# An antibody Fv against a bacterial DUF3630 family protein

The target was a bacterial DUF3630 family protein, and the binder an antibody Fv of 230 residues. All structures and binding outcomes here were computed, and none has been measured.

Target sequence: MKPSNRLEIDTLDNEWRDKDSVMLHACFQILKDCVNKERLLDGYTDWESDEKHRNAKAEIEFLYHWWISYSKPAEADFDNYELENEMLVRLINVRWALWT

Starting design: VH: EVQLVQSGAEVKKPGASVKVSCKASGYTFTLGFIHWVRQAPGQGLEWIGGILPDPVFTVYRRKFQGRVTMTADTSTSTVYMELSSLRSEDTAVYYCARLTIYMLFDVWGQGTLVTVSS VL: DVQVTQSPSSLSASVGDRVTITCRSSQSVLDSKGVNSFSWYLHKPGKAPQLLIYEASTRASGVPDRFSGSGSGTDFTLTISSLQPEDFATYYCMQLVDGVYTFGQGTKVEIK

A model of the two together, with the target as the first chain:
Amino acid sequence: MKPSNRLEIDTLDNEWRDKDSVMLHACFQILKDCVNKERLLDGYTDWESDEKHRNAKAEIEFLYHWWISYSKPAEADFDNYELENEMLVRLINVRWALWT
Amino acid sequence: EVQLVQSGAEVKKPGASVKVSCKASGYTFTLGFIHWVRQAPGQGLEWIGGILPDPVFTVYRRKFQGRVTMTADTSTSTVYMELSSLRSEDTAVYYCARLTIYMLFDVWGQGTLVTVSS
Amino acid sequence: DVQVTQSPSSLSASVGDRVTITCRSSQSVLDSKGVNSFSWYLHKPGKAPQLLIYEASTRASGVPDRFSGSGSGTDFTLTISSLQPEDFATYYCMQLVDGVYTFGQGTKVEIK
Repeated sequence: MKPSNRLEIDTLDNEWRDKDSVMLHACFQILKDCVNKERLLDGYTDWESDEKHRNAKAEIEFLYHWWISYSKPAEADFDNYELENEMLVRLINVRWALWT
Repeated sequence: EVQLVQSGAEVKKPGASVKVSCKASGYTFTLGFIHWVRQAPGQGLEWIGGILPDPVFTVYRRKFQGRVTMTADTSTSTVYMELSSLRSEDTAVYYCARLTIYMLFDVWGQGTLVTVSS
Repeated sequence: DVQVTQSPSSLSASVGDRVTITCRSSQSVLDSKGVNSFSWYLHKPGKAPQLLIYEASTRASGVPDRFSGSGSGTDFTLTISSLQPEDFATYYCMQLVDGVYTFGQGTKVEIK
């Protein structure tokens, strides 16, 4: 048994954070859970059925790899806001595929 | 079929730099995450870092930060690893390898021997 | 940095023997979803490394059933149930923790 729609953000501690940061980590935690927990890329979707699905799979894989490498605790003075926004937009553009 | 083909062996003197290439085929290059791993004689495998080609995103193991630079050329589907300020302990076989979403290296290049000697 | 200790560093065994190799991480590899980013590789001189096991216990495509992986959190085991002539090689575990990929120092499996 597992909670429906419960989100645990494993890349943030329990301290207070500004919500732009919380938004980033929450959105990408959803992607991570889809790939890892729900097995999105090895599930029922035929990712090879057409170009739209092939591209979506590739995009999901890219965003997942980026997040896994990027989200470790950063040293101070980390100025990547524009990159983060780009990745968030790319996640939004592929969210239609985040269902199982 | 996914393949990674590396440049040939190199002999360098201490203090020089080396640039090893890894040409990819059989998958969408811009969406692959290519990592570099080396093995010194008589030693185990050592991770160096990795690159996502476009947009370029790199991660380097702290040990190599400041000495390693990874780049990509999307027009030739090739990634490069450059290691500077070479020392004798940098003598190793250098491998490129593709990381999958399962956090495993599924395809490896054939290896490039780099020898650093006086 | 997270460390991983692999043991033994070498072993001698005969064809048909059961072989057990262990890795211990200084920090849990298990993420909040119960996934271990932990894998095992086989490496022969002059060849590229070859993936055997990923996510602690899943065999890669084409890997014989005699190879099995187990463990969670900090302690992981590769078992070869019946050693074959082609299995003499050096075996490495690898973990991913906090964006860092760390190999064990290797276990050389030699014919007795």

Numbering is sequential along each chain and follows no antibody scheme. Binder residues are marked heavy or light, and all others belong to the target.

The starting design sat with its heavy chain against a helical face of the target. Heavy L31, F33, L52, P55 and F57 together covered target F62, H65, W66, S69, Y70 and M87. In CDR-H3, heavy L99 met H65, heavy I101 lay among L41, E61, Y64 and H65, heavy Y102 hydrogen-bonded to D42, and heavy M103 rested on Y64 and I68. From the framework, heavy R62 formed a salt bridge with E75. In CDR-L1, light S32 hydrogen-bonded to D10, and light K33 paired with target D33 while lying against K37.

## Trial 1

Heavy F57L, in CDR-H2, gave a weaker predicted binder than the start, which remained the working design. The phenylalanine had spanned target W66, S69 and Y70. The variant could not be placed reliably, but leucine probably lacked the breadth to cover this aromatic patch.

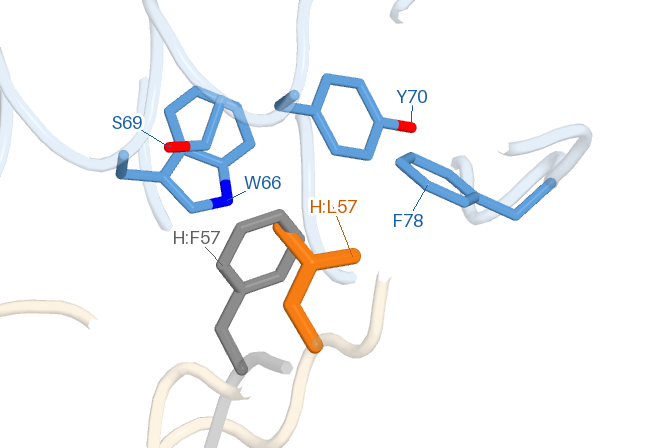
Heavy F57L beside target W66, S69, Y70 and F78, with the old side chain gray, the new one orange and target residues blue. Throughout, dashed lines are the polar contacts of just the one model drawn; only those that persist from model to model count as bonds in the text.

## Trial 2

With heavy D54N, also in CDR-H2, predicted binding improved, and the variant became the working design. The aspartate had only grazed target F62, whereas the asparagine gained a backbone hydrogen bond with R90. The two are nearly the same size, so losing the charge may have helped the loop settle beside a hydrophobic surface.

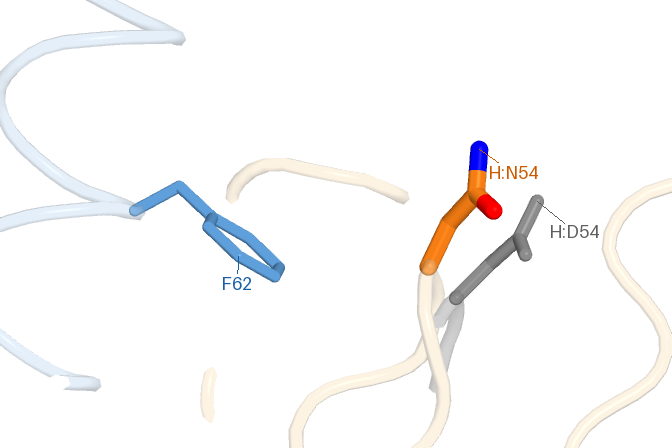
Heavy D54N beside target F62.

## Trial 3

Heavy Y102H, in CDR-H3, was computed to be about neutral for binding and was not kept. Histidine hydrogen-bonded to target D42 as tyrosine had, suggesting that either polar ring could serve the carboxylate. Elsewhere, heavy R62 lost its packing against E75 at no evident cost.

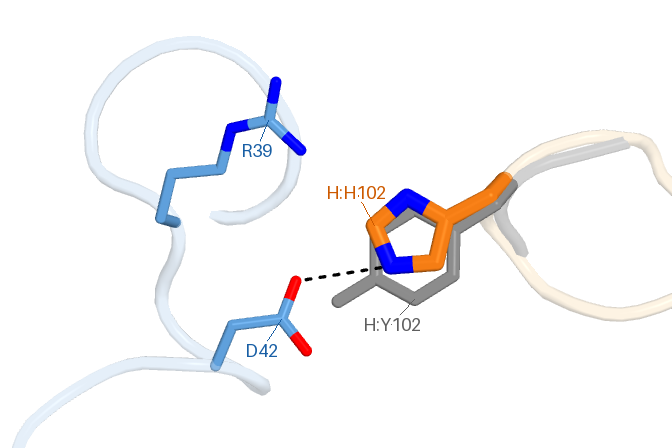
Heavy Y102H with target R39 and D42.

## Trial 4

Heavy F57L, now in the presence of heavy N54, made a far weaker predicted binder and was dropped. In the working design the ring touched target F78 as well as W66, S69 and Y70. Again the variant had no dependable pose, but the same single mutation had now hurt in two backgrounds.

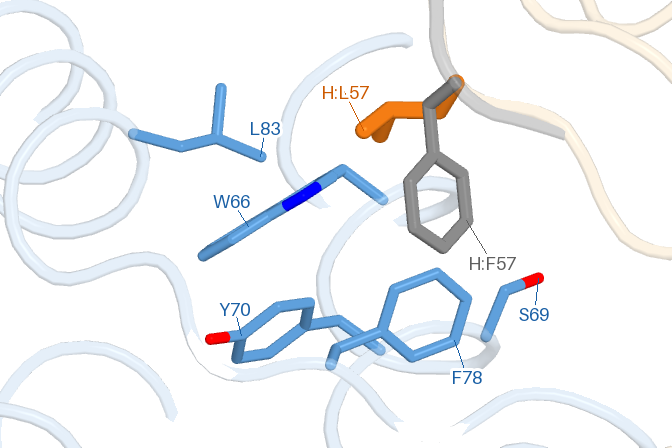
Heavy F57L, laid onto the earlier design's pose, with target W66, S69, Y70, F78 and L83.

## Trial 5

Under heavy N54D and heavy I101L, modelled binding was severely impaired, and the working design stood. One mutation removed the asparagine that had bonded with target R90, and the other reshaped the side chain lying among L41, E61, Y64 and H65. Trial 2 made the reversion a suspect, but without a trustworthy structure the size of the loss went unexplained.

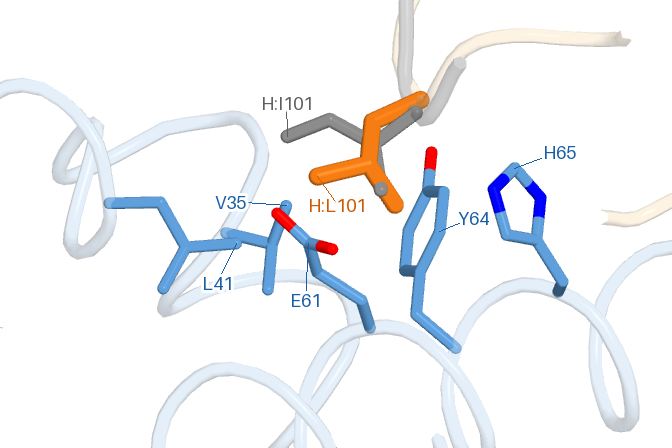
Heavy I101L among target V35, L41, E61, Y64 and H65.

## Trial 6

Heavy L31Y with heavy N54D was predicted to destabilize binding, and neither was kept. In the working design the CDR-H1 leucine leaned on target A58, and the asparagine bonded with R90. The new residues could not be placed with confidence. Restoring the aspartate might alone account for the loss, so this said little about the tyrosine.

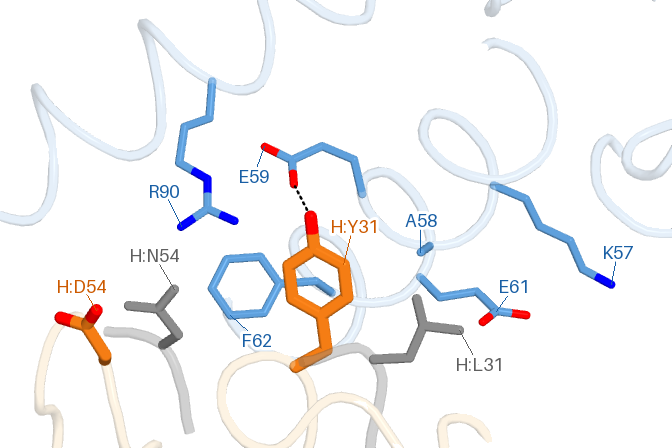
Heavy L31Y and N54D with target A58, E61, F62 and R90.

## Trial 7

Light K33T with light S37Y, both in CDR-L1, produced a far stronger predicted binder, which became the working design. The lysine had paired with target D33 but held its positive charge close to K37. Threonine gave up that salt bridge, fitted against K32, N36 and K37, and hydrogen-bonded to N36. The tyrosine reached N36 and Y64 with hydrogen bonds where serine had made no lasting contact.

The pose also shifted. Heavy P55 moved from F62 to L83 and E86, heavy T100 gained a backbone hydrogen bond with H65, and heavy L52 and heavy R62 lost their packing on H65 and E75, respectively. Relieved repulsion and better filling were both plausible causes, and neither mutation was tested alone.

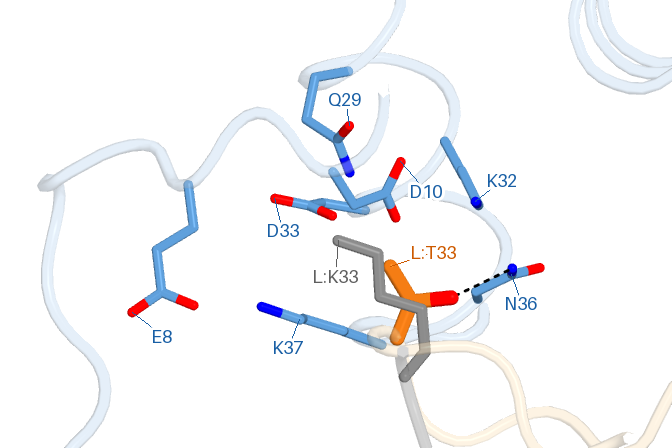
Light K33T with target K32, D33, N36 and K37.

## Trial 8

With heavy N54F, F57S and M103S together, predicted binding fell sharply, and all were discarded. Heavy N54 by now only brushed target F62 and R90, and phenylalanine merely grazed F62. Heavy S57 gave up the packing on W66, S69 and Y70, while heavy S103 kept only a trace of the methionine's contact with Y64, H65 and I68. Heavy Y102 also came away from V35. Stripping two large hydrophobic side chains was the likeliest cause.

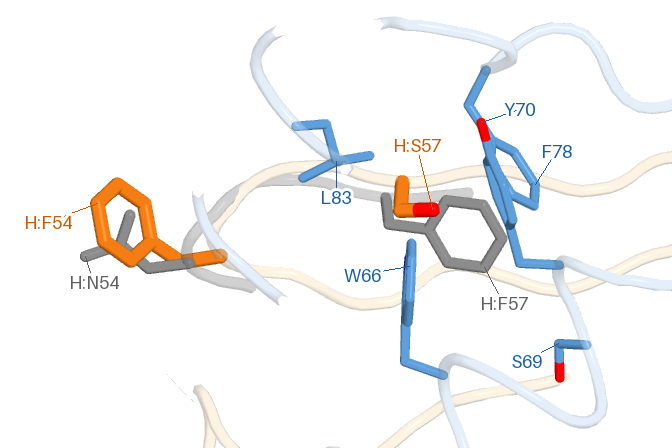
Heavy F57S and N54F with target W66, S69, Y70, F78 and L83.

## Trial 9

Heavy G32Y, heavy T100R and light L96Y were together computed to stabilize binding, and all entered the working design. The arginine kept threonine's backbone hydrogen bond with target H65 and added a salt bridge to E61. In CDR-L3, light Y96 lay against I68 and hydrogen-bonded to its backbone, where leucine had scarcely reached. Heavy Y32 only skimmed A58 and E61, though glycine had offered no steady contact.

Nearby, heavy F33 gained W66 and heavy I101 a backbone hydrogen bond with E61, while heavy L31 left A58 and heavy Y102 lost hydrogen bonds to V35 and R39. The salt bridge and the hold on I68 looked the most useful, but the credit could not be divided.

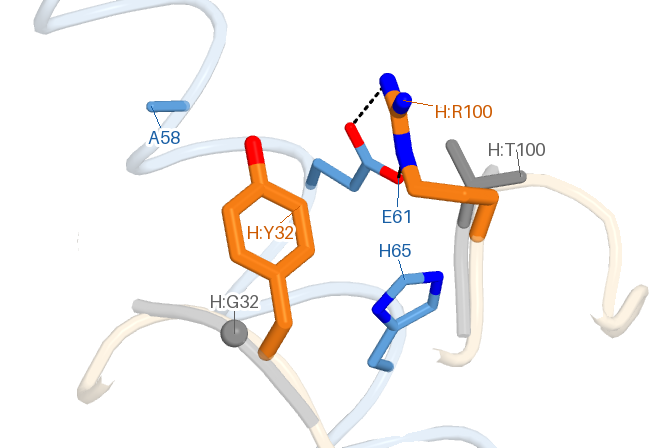
Heavy T100R and G32Y with target A58, E61 and H65.

## Trial 10

Heavy M103W with light V35H made a far weaker predicted binder and was set aside. Methionine had rested on target I68, while tryptophan spread over Y64, H65 and I68 and hydrogen-bonded to Y64. Histidine kept valine's contact with N36, bonded to its backbone and reached R39. These richer contacts did not explain the loss. Heavy F33 did leave W66, and heavy I101 lost its backbone bond with H65, so the added bulk may have displaced its neighbours.

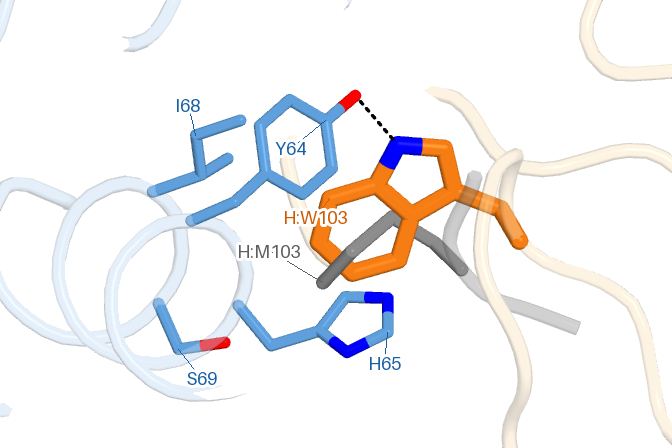
Heavy M103W with target Y64, H65, I68 and S69.

## Trial 11

Under heavy Y32H, heavy I101L and light Y37F, modelled binding was roughly preserved, and the working design was unchanged. Histidine, like the tyrosine before it, hardly touched target E61, and leucine reproduced isoleucine's contacts. Light F37 lost the hydrogen bonds to N36 and Y64, while heavy Y102 regained one to the backbone of V35. Either the light Y37 hydroxyl mattered little or its loss was offset.

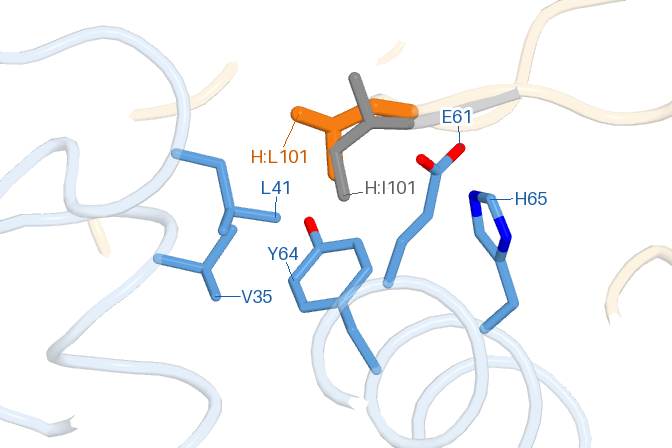
Heavy I101L with target V35, L41, E61, Y64 and H65.

## Trial 12

Heavy I101L alone was predicted to be about neutral and was not adopted. Like isoleucine, leucine nestled against target L41, E61 and Y64 and made backbone hydrogen bonds with E61 and H65. Heavy Y102 again bonded to the backbone of V35. In this pose the site apparently accepted either branching pattern, although that need not have held in the earlier background of trial 5.

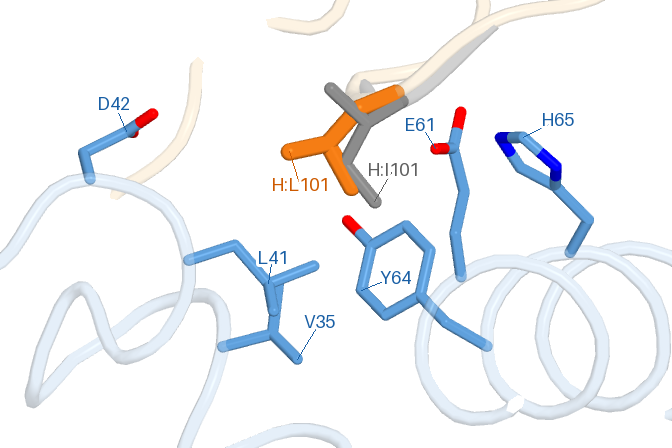
Heavy I101L with target V35, L41, D42, E61, Y64 and H65.

## Trial 13

Heavy L31Y, heavy I101L and light T33D gave an about equally effective binder in the prediction, and none was carried forward. The tyrosine added target A58 to the existing F62 contact, and heavy L101 behaved as before. Light D33 formed a salt bridge with K37, but lost threonine's hydrogen bond to N36 and sat near the like charge of target D33. This mirrored the original lysine, since either charge here met both a partner and a repelling neighbour. New contacts from heavy F57 and heavy V59 to F78 brought no net gain.

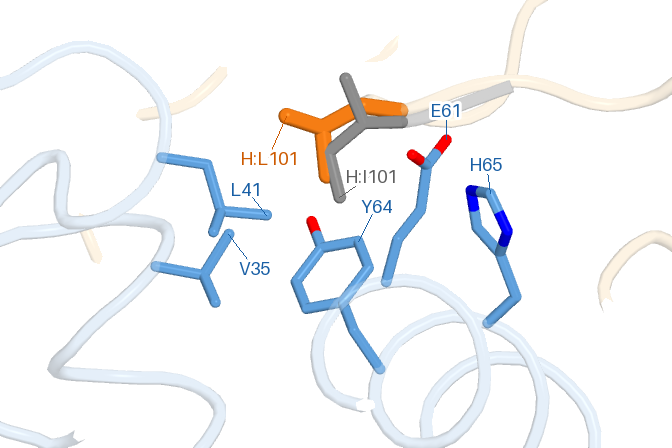
Heavy I101L beside target V35, L41, E61, Y64 and H65.

## Trial 14

With heavy F57A and heavy L99M, computed binding was impaired, and the pair was dropped. Methionine lay on target H65 just as leucine had. Alanine touched F78 but abandoned W66, S69, Y70 and L83, while heavy F33 lost W66 and heavy P55 lost E86. The missing ring was the probable cause, consistent with the leucine and serine variants at that position.

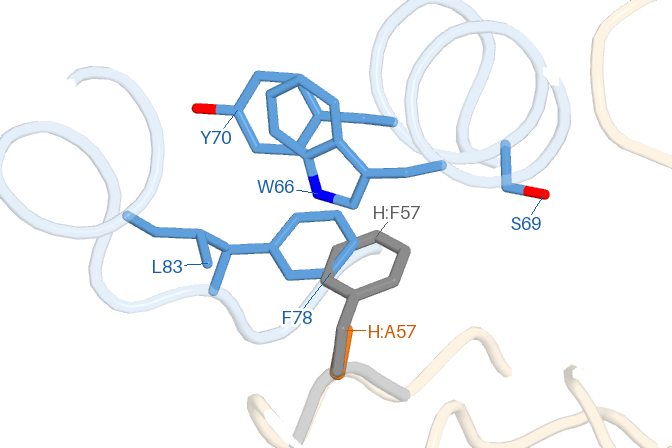
Heavy F57A with target W66, S69, Y70, F78 and L83.

## Trial 15

Heavy P55Y with light T33Q was predicted to be destabilizing for binding, and the working design stayed. Tyrosine kept proline's contacts with target F62, L83, E86 and M87 and added hydrogen bonds to E86 and R90. Glutamine kept threonine's contacts and added a hydrogen bond to target D33. Apart from heavy F33 leaving W66, the contacts offered little explanation. Losing proline's rigidity or ordering a flexible glutamine may have cost more than the new bonds returned.

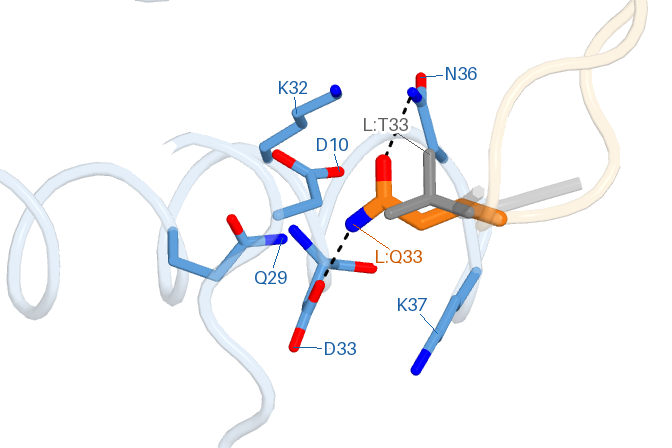
Light T33Q with target K32, D33, N36 and K37.

## Trial 16

Heavy R100L, light Y37F and light D98Y yielded a weaker predicted binder and were not kept. Leucine retained the backbone bond with target H65 but lost the salt bridge to E61. Light F37 again shed the hydrogen bonds to N36 and Y64, and light Y98, like the aspartate, only skirted K72. Heavy Y32 gained contacts with E61 and H65, but heavy I101 and heavy Y102 lost their hydrogen bonds with E61 and D42, respectively. Since light Y37F had been tolerated in trial 11, suspicion fell mainly on removing the arginine, though that change was not isolated.

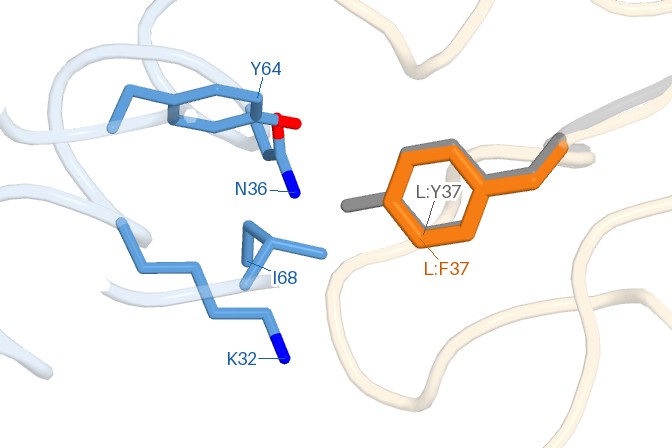
Light Y37F with target K32, N36, Y64 and I68.

## The final design

The best design overall came from trial 9 and carried heavy G32Y, D54N and T100R with light K33T, S37Y and L96Y. It was predicted to bind far better than the start, and its interface was modelled with confidence.

Final design: VH: EVQLVQSGAEVKKPGASVKVSCKASGYTFTLYFIHWVRQAPGQGLEWIGGILPNPVFTVYRRKFQGRVTMTADTSTSTVYMELSSLRSEDTAVYYCARLRIYMLFDVWGQGTLVTVSS VL: DVQVTQSPSSLSASVGDRVTITCRSSQSVLDSTGVNYFSWYLHKPGKAPQLLIYEASTRASGVPDRFSGSGSGTDFTLTISSLQPEDFATYYCMQYVDGVYTFGQGTKVEIK

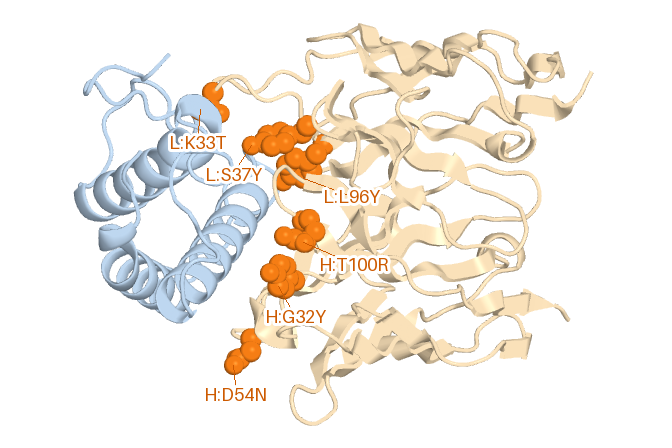
The whole final complex, with the target pale blue, the binder pale orange and side chains that differ from the start as orange spheres.

## What this target wants from a binder

The predictions favored broad hydrophobic cover of the target's helical face around F62, H65, W66 and Y70, supplied by heavy L31, F33, L52, P55, F57 and L99. The clearest preference was for the aromatic ring of heavy F57, and neutral asparagine outranked aspartate at heavy 54. In CDR-H3, heavy 101 accepted isoleucine or leucine, and heavy 102 accepted tyrosine or histidine opposite target D42.

On the less direct evidence of combined mutations, the predictions also favored arginine at heavy 100 facing target E61, methionine at heavy 103 and tyrosine at light 96 against I68, and proline at heavy 55. Around target N36 they favored a small, neutral, polar residue at light 33 and an aromatic one at light 37.

They argued against shrinking heavy 57 and, more tentatively, against making heavy 103 much smaller or bulkier. A charge at light 33, between target D33 and K37, showed no advantage. Extra hydrogen bonds from larger side chains were no guarantee of better predicted binding, particularly when established contacts were lost alongside them.